A tyrosine on one helix of Campylobacter jejuni phosphopantetheine adenylyltransferase offers a binder both a ring to rest against and a hydroxyl for hydrogen bonding. This enzyme is our target, and the binder is a 79-residue miniprotein. Every structure and binding outcome here is computed, not measured.

Target sequence: MTCLYPGTFDPITNGHLDVIKRALKIFDEVIVAIAKSEHKKPCYDLEKRKELALLATQNLKNVKIIAFDNLLVDLAKELKVNTIIRGLRAVSDFEYELQIGYANHALWEDMETIYLMPSLKHAFISSSIVRSIVAHGGDVSSLVPKEILPFLKDQSCM

Starting binder: RRPELLREALFESRGNTFLVRFYAFEGSRPPKVFGAVSLPNGDEIRAPAIDPTYPEAEVQRRARRVVALGANLVEKARQ

The predicted pose of the binder on its target:
Amino acid sequence: MTCLYPGTFDPITNGHLDVIKRALKIFDEVIVAIAKSEHKKPCYDLEKRKELALLATQNLKNVKIIAFDNLLVDLAKELKVNTIIRGLRAVSDFEYELQIGYANHALWEDMETIYLMPSLKHAFISSSIVRSIVAHGGDVSSLVPKEILPFLKDQSCM
Amino acid sequence: RRPELLREALFESRGNTFLVRFYAFEGSRPPKVFGAVSLPNGDEIRAPAIDPTYPEAEVQRRARRVVALGANLVEKARQ
């Protein structure tokens, strides 16, 4: 059983990694799908975000990293994967996430979204918090996988 | 805002029993109803749900996928 984990991953964090590890307890394979994103202006370009995600997950079996720029529903159809996972942070707007899940289901009736809760330790981590701390010269070593730390410095990103 | 608990029920899959809670955010269309399943390892999964006011057999059938995911977790933990 395979699931699809879509997001911007700008960058991937320990919160995302927690969700991936939890998903692997339920599913046999997790496909991390990195959006090129028209709705956000990513700090790290697509190739960088893919590289960081590969580094972060290199010690996990049955994780694949791909990129996409089409509708999530169309990607899911192409992959023949109808289960989407989303992580819910402690400050996530679950009502908004649920609305998005209903919209995707309306586009493809077989598509389901499953919401996973990371541990309390990781529930407050977001890419935007990581980017903000990095932009101010702060230490994010507790917020991201150690393998990606050397590659995060970027002063133009806020 | 907090969702309203509509119902809870026990479901079985592959010899495991799961508590499913059904919630609603009152509001616009589409309806914002979801189910939450507590897993034996303490984790929770949530999914869009169908109106839990249907007969019990229908509620069981509609919750079956979420409960089957819980059973997958139990089975994988044995491996």

That tyrosine is the target's Tyr102, on the same helix as Phe94, Glu95 and Leu98. The site continues across a target strand bearing Ile114 and Tyr115, which pairs with the binder's fourth strand, to the target's Lys25, Ile26, Phe27 and Asp28, which face the binder's helix. Each candidate is made from and compared with the working design, meaning the best so far.

What does L69F do in the binder's helix? It is predicted to impair binding severely. Leu69 nestles against the target's Met1, Ile26, Phe27 and Ile114, whereas the phenylalanine version cannot be placed reliably on the target. Both side chains are hydrophobic, so the likely problem is the fit of a larger, rigid ring. Leucine stays.

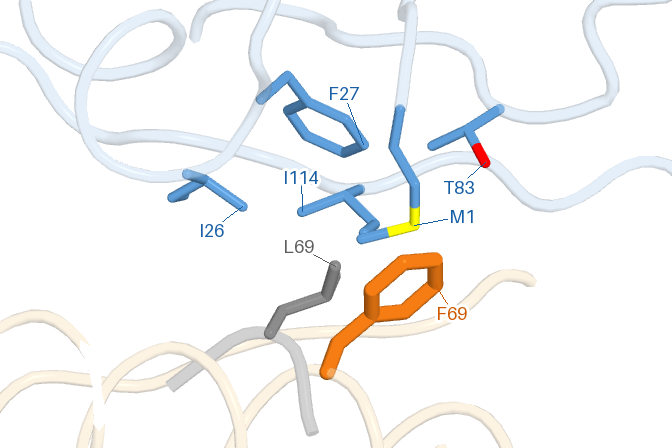
L69F is shown with the old side chain in gray, the new in orange, and the target's Met1, Ile26, Phe27 and Ile114 in blue. Only one of the repeated predictions is pictured each time, with dashes for its possible hydrogen bonds; the description keeps to bonds found in a majority of the models.

How does F25R fare in a binder loop? This change is predicted to impair binding greatly and is dropped. Phe25 lies against the target's Phe94, Glu95 and Leu98, and with arginine no dependable complex emerges. Arginine could in principle pair with the glutamate, but covering the hydrophobic neighbors seems to matter more.

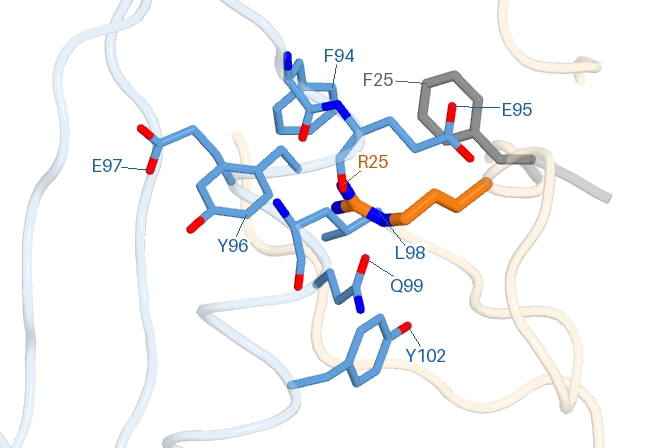
F25R is overlaid on the earlier design's pose, near the target's Phe94, Glu95 and Leu98.

What about L73F, in the binder's helix? It is predicted to improve binding by a large margin, and it enters the working design. The ring touches the same target residues as leucine, Lys25 and Ile26, while the binder's Ile45 loses contact with the target's Leu116. A broad aromatic face plausibly covers the isoleucine and the lysine's hydrocarbon stem more fully. The same substitution thus has opposite effects one helical turn apart.

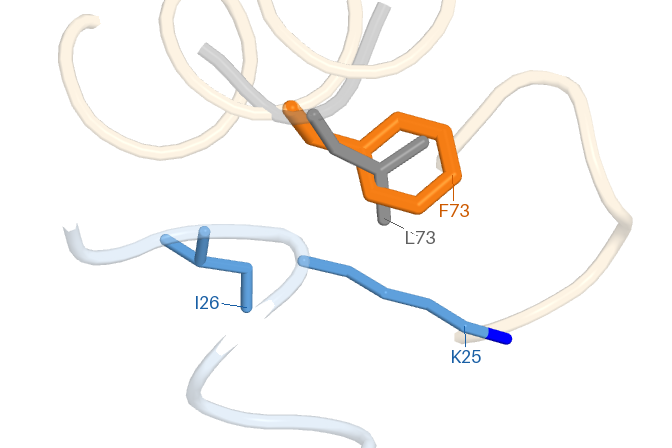
L73F appears beside the target's Lys25 and Ile26.

What happens with L69K? The candidate is predicted to impair binding sharply and is set aside. Leucine's packing on the target's Met1, Ile26, Phe27 and Ile114 gives way to an uncertain placement of the whole binder. Burying a charge there is probably costly. Taken with L69F, this suggests that the spot selects for both nonpolar character and shape.

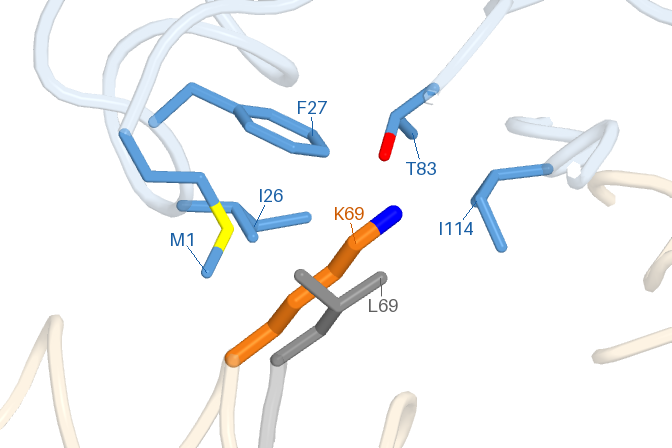
L69K is laid onto the earlier design's pose, among the target's Met1, Ile26, Phe27 and Ile114.

How does V33R, in the binder's third strand, compare? It is predicted to leave binding about the same, so the working design keeps valine. Either residue makes a backbone hydrogen bond to the target's Tyr102, and such a bond need not depend on the side chain.

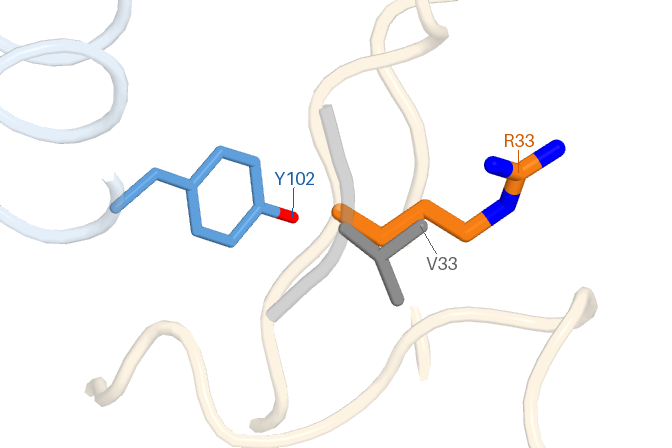
V33R is drawn with the target's Tyr102.

Suppose R46V in the fourth strand comes with N72A in the helix: what follows? The pair is predicted to impair binding heavily, and neither change is kept. Valine preserves arginine's packing on the target's Phe94 and Tyr115, along with the main-chain hydrogen bond to Tyr115. Binder residue 72 only grazes the target's Met1, Lys25 and Ile26 in either form. These contacts do not explain the loss, and we cannot assign it to one change.

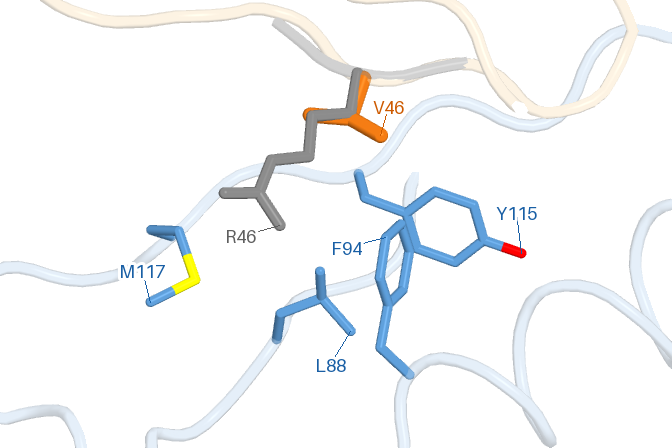
R46V is shown with the target's Leu88, Phe94, Tyr115 and Met117.

What comes of F73E? Glutamate is predicted to impair binding drastically, so phenylalanine remains. The ring rests on the target's Lys25 and Ile26, but this candidate finds no convincing bound arrangement. A nearby lysine may look like an invitation for an acid, yet the order of phenylalanine over leucine, and the failure of glutamate, suggest that this surface rewards nonpolar coverage.

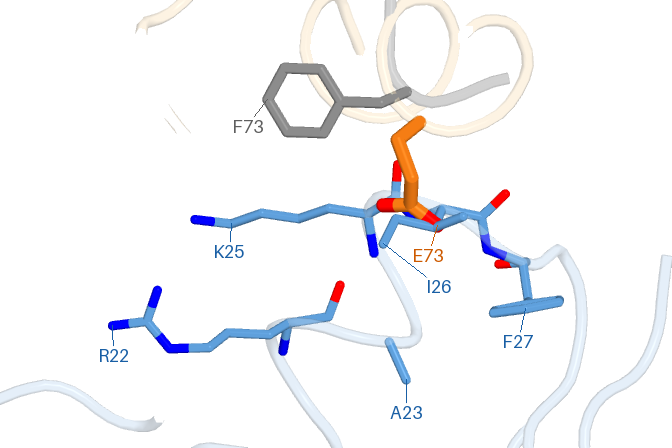
F73E is superimposed on the earlier design's pose, by the target's Arg22, Lys25 and Ile26.

And I50E, in the loop after the binder's fourth strand? It is predicted to impair binding and is not adopted. Neither isoleucine nor glutamate touches the target consistently here, so the contacts offer no explanation. An effect on the loop's own shape is one possibility.

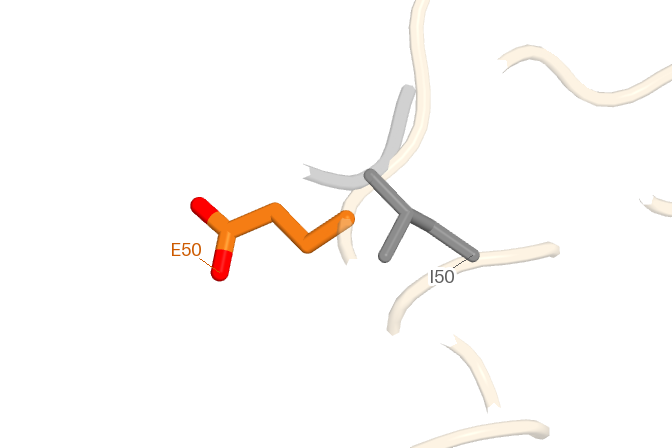
I50E is shown with no target residue near enough to draw.

What do A49L in that loop and E58Q in the helix do together? They are predicted to improve binding, and both are carried forward. Alanine has no lasting target contact, whereas Leu49 makes a backbone hydrogen bond to the target's Tyr102. The binder's Ile45 also regains the target's Leu116, while binder residue 58 has no stable partner before or after. The loop may sit more favorably, but neither change can take the credit alone.

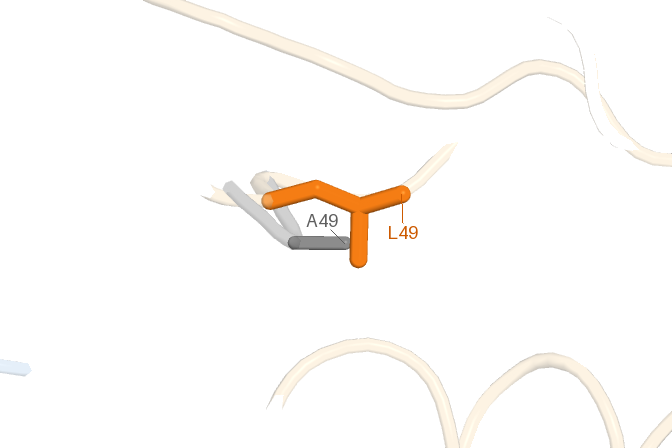
A49L appears with no target residue close enough to include.

Where does K76N, near the end of the binder's helix, take us? It is predicted to impair binding strongly, so lysine is retained. Lys76 lies along the target's Lys25, Ile26 and Phe27 and forms a salt bridge with Asp28. The shorter, neutral asparagine trades these for a hydrogen bond to the backbone of the target's Lys25. Lost reach and charge probably outweigh both that bond and a new contact between the binder's Pro48 and the target's Thr113.

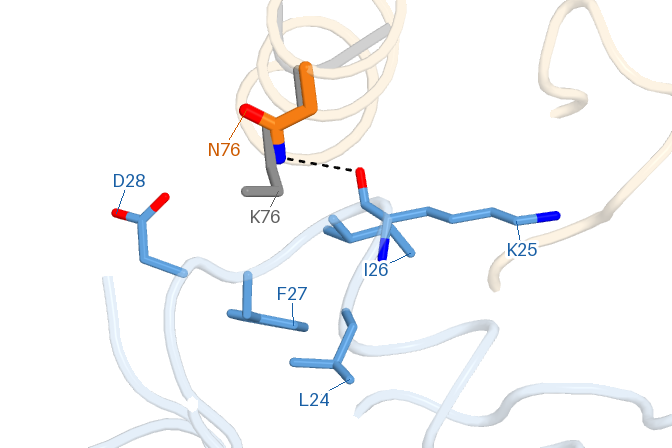
K76N is drawn beside the target's Lys25, Ile26, Phe27 and Asp28.

What is the effect of F34L in the third strand? The change is predicted to impair binding, and Phe34 stays. Leucine still meets the target's Phe94 and Leu98 and even adds Tyr115. Elsewhere, the binder's Ile45 shifts from the target's Leu116 to Ile26, its Ala47 gains the target's Ile114, and its Pro48 loses the target's Tyr102. The ring may fill this space better, since touching more neighbors need not mean fitting them well.

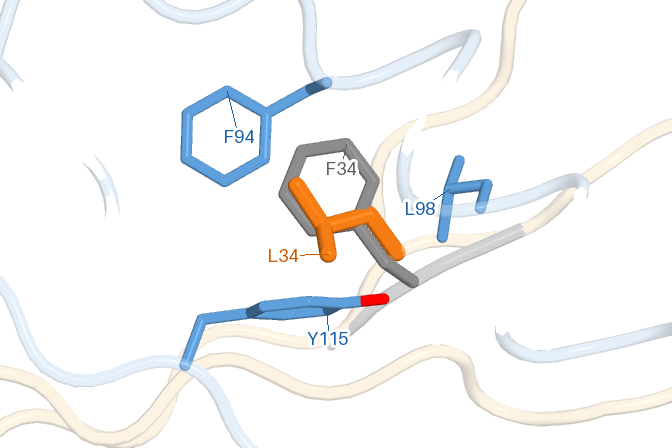
F34L sits among the target's Phe94, Leu98 and Tyr115.

What does V33R do in the present working design? Here it is predicted to improve binding, and it is kept. Its backbone hydrogen bond to the target's Tyr102 is unchanged, but the binder's Ile50 gains a backbone hydrogen bond to that tyrosine and its Asp51 settles against it. The binder's Lys32 leaves the target's Leu98 and Tyr102, and its Ile45 exchanges the target's Leu116 for Ile26. Only A49L and E58Q separate this candidate from the earlier V33R, which suggests that the arginine's value depends on its background.

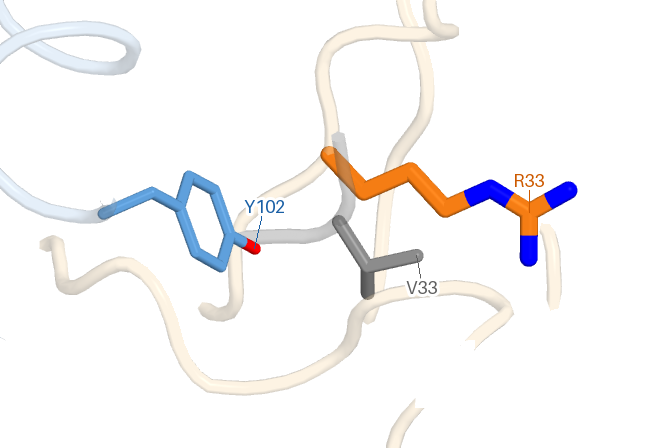
V33R appears next to the target's Tyr102.

How does K76Y turn out? Tyrosine is predicted to impair binding greatly and is discarded. It keeps the packing on the target's Lys25, Ile26 and Phe27, but the salt bridge with Asp28 becomes a hydrogen bond. Other contacts rearrange too: the binder's Ile50 and Asp51 release the target's Tyr102, for instance, while its Arg65 gains a salt bridge with the target's Glu112. Asparagine and tyrosine both remove the positive charge at position 76, making that the simplest shared explanation.

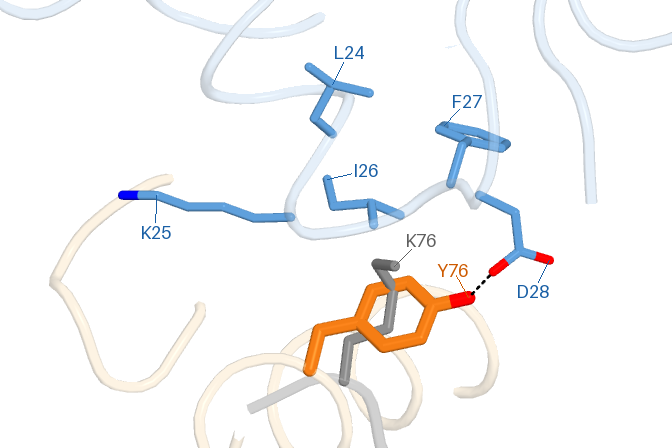
K76Y is shown near the target's Lys25, Ile26, Phe27 and Asp28.

What if the fourth strand carries R46P? This is predicted to impair binding severely, and arginine stays. Arg46 leans on the target's Phe94 and Tyr115 and pairs with the backbone of Tyr115, while the proline candidate has no trustworthy docked position. Proline lacks an amide hydrogen and suits strands poorly, so it may break that pairing. The valine candidate keeps the pairing and still does badly, so the side chain may count too, though N72A clouds that comparison.

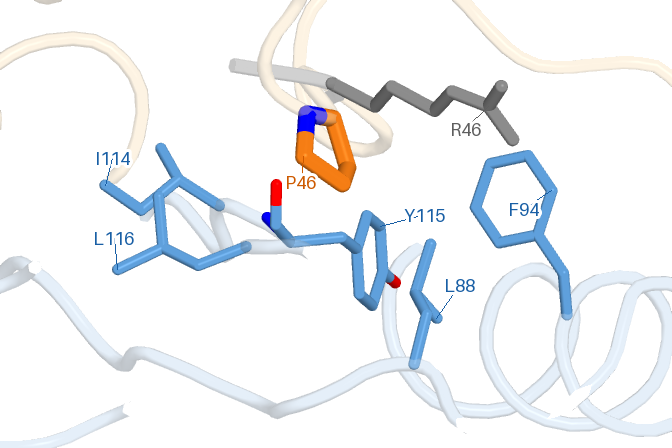
R46P is placed on the earlier design's pose, near the target's Phe94, Ile114 and Tyr115.

How do F25R in the loop and D43A in the fourth strand behave together? They are predicted to impair binding by a wide margin, and both are rejected. In the working design, Phe25 covers the target's Phe94, Glu95 and Leu98, and Asp43 forms a salt bridge with the target's Arg22. The candidate yields no reliable complex. Since F25R alone is enough to do that in the starting binder, we learn little about D43A.

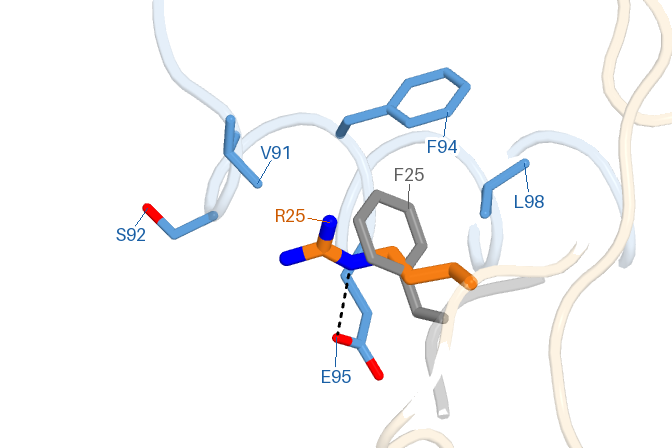
F25R is drawn with the target's Val91, Phe94, Glu95 and Leu98.

What does I45L bring to the fourth strand? It is predicted to improve binding and joins the working design. Both isomers touch the target's Ile26 and Ile114. Elsewhere, the binder's Ala47 now meets the target's Glu112 and its Arg65 hydrogen-bonds to the target's Asn82, while its Asp51 leaves the target's Tyr102. Moving the side-chain branch away from the backbone may let the strand and helix seat more comfortably.

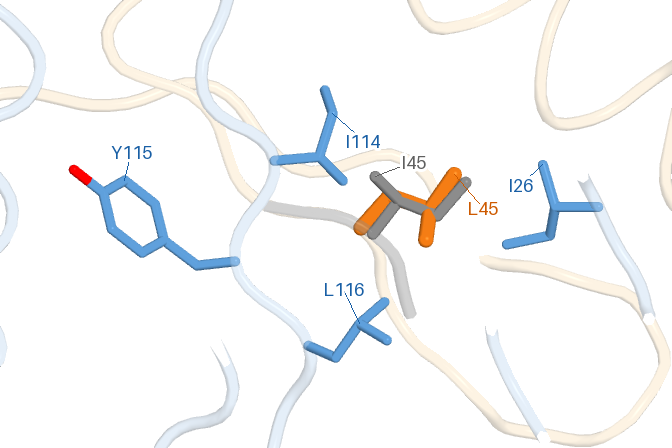
I45L appears with the target's Ile26, Ile114, Tyr115 and Leu116.

And how does F25H compare? Histidine is predicted to impair binding, so phenylalanine is kept. The smaller, more polar ring still touches the target's Phe94 and Leu98 but loses Glu95, as do the binder's Arg1 and Lys32. New contacts, including the binder's Ser28 against that glutamate, apparently do not compensate. Together with the arginine results, this points to a preference for a nonpolar ring.

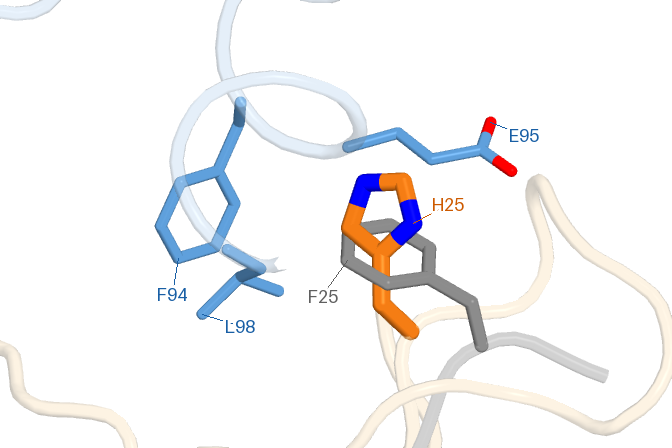
F25H is shown beside the target's Phe94, Glu95 and Leu98.

The best design overall carries V33R, I45L, A49L, E58Q and L73F. Together these are predicted to improve binding greatly over the start, and the interface is modelled with confidence.

Final binder: RRPELLREALFESRGNTFLVRFYAFEGSRPPKRFGAVSLPNGDELRAPLIDPTYPEAQVQRRARRVVALGANFVEKARQ

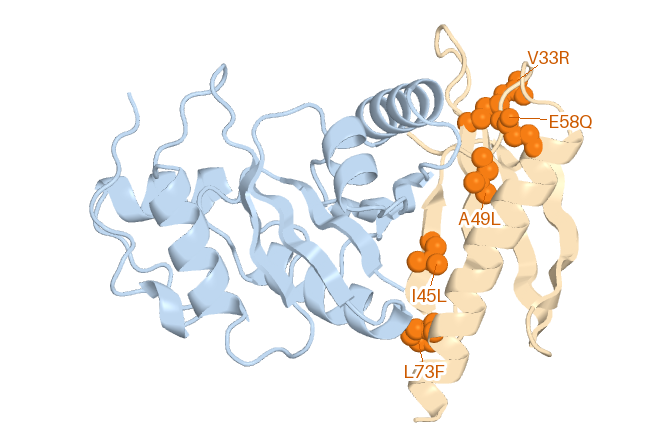
The whole final complex shows the target in pale blue, the binder in pale orange, and side chains that differ from the start as orange spheres.

What, then, does this target want? The predictions favor well-fitted nonpolar side chains on two patches. Around the target's Ile26, they favor leucine at binder positions 45 and 69 and phenylalanine at 73. Against the target's Phe94 and Leu98, they favor phenylalanine at binder positions 25 and 34.

Polar contacts frame these patches. The predictions favor lysine at binder position 76, reaching the target's Asp28, and keeping arginine at 46, whose backbone pairs with the target's Tyr115. The target's Tyr102 is held through the binder's backbone at 33 and 50, with Arg33 favored once Leu49 and Gln58 are present. In the binder, the predictions argue against charge at 25, 69 or 73, glutamate at 50, a bulky ring at 69, smaller substitutes at 25 or 34, proline at 46, and losing the positive charge at 76.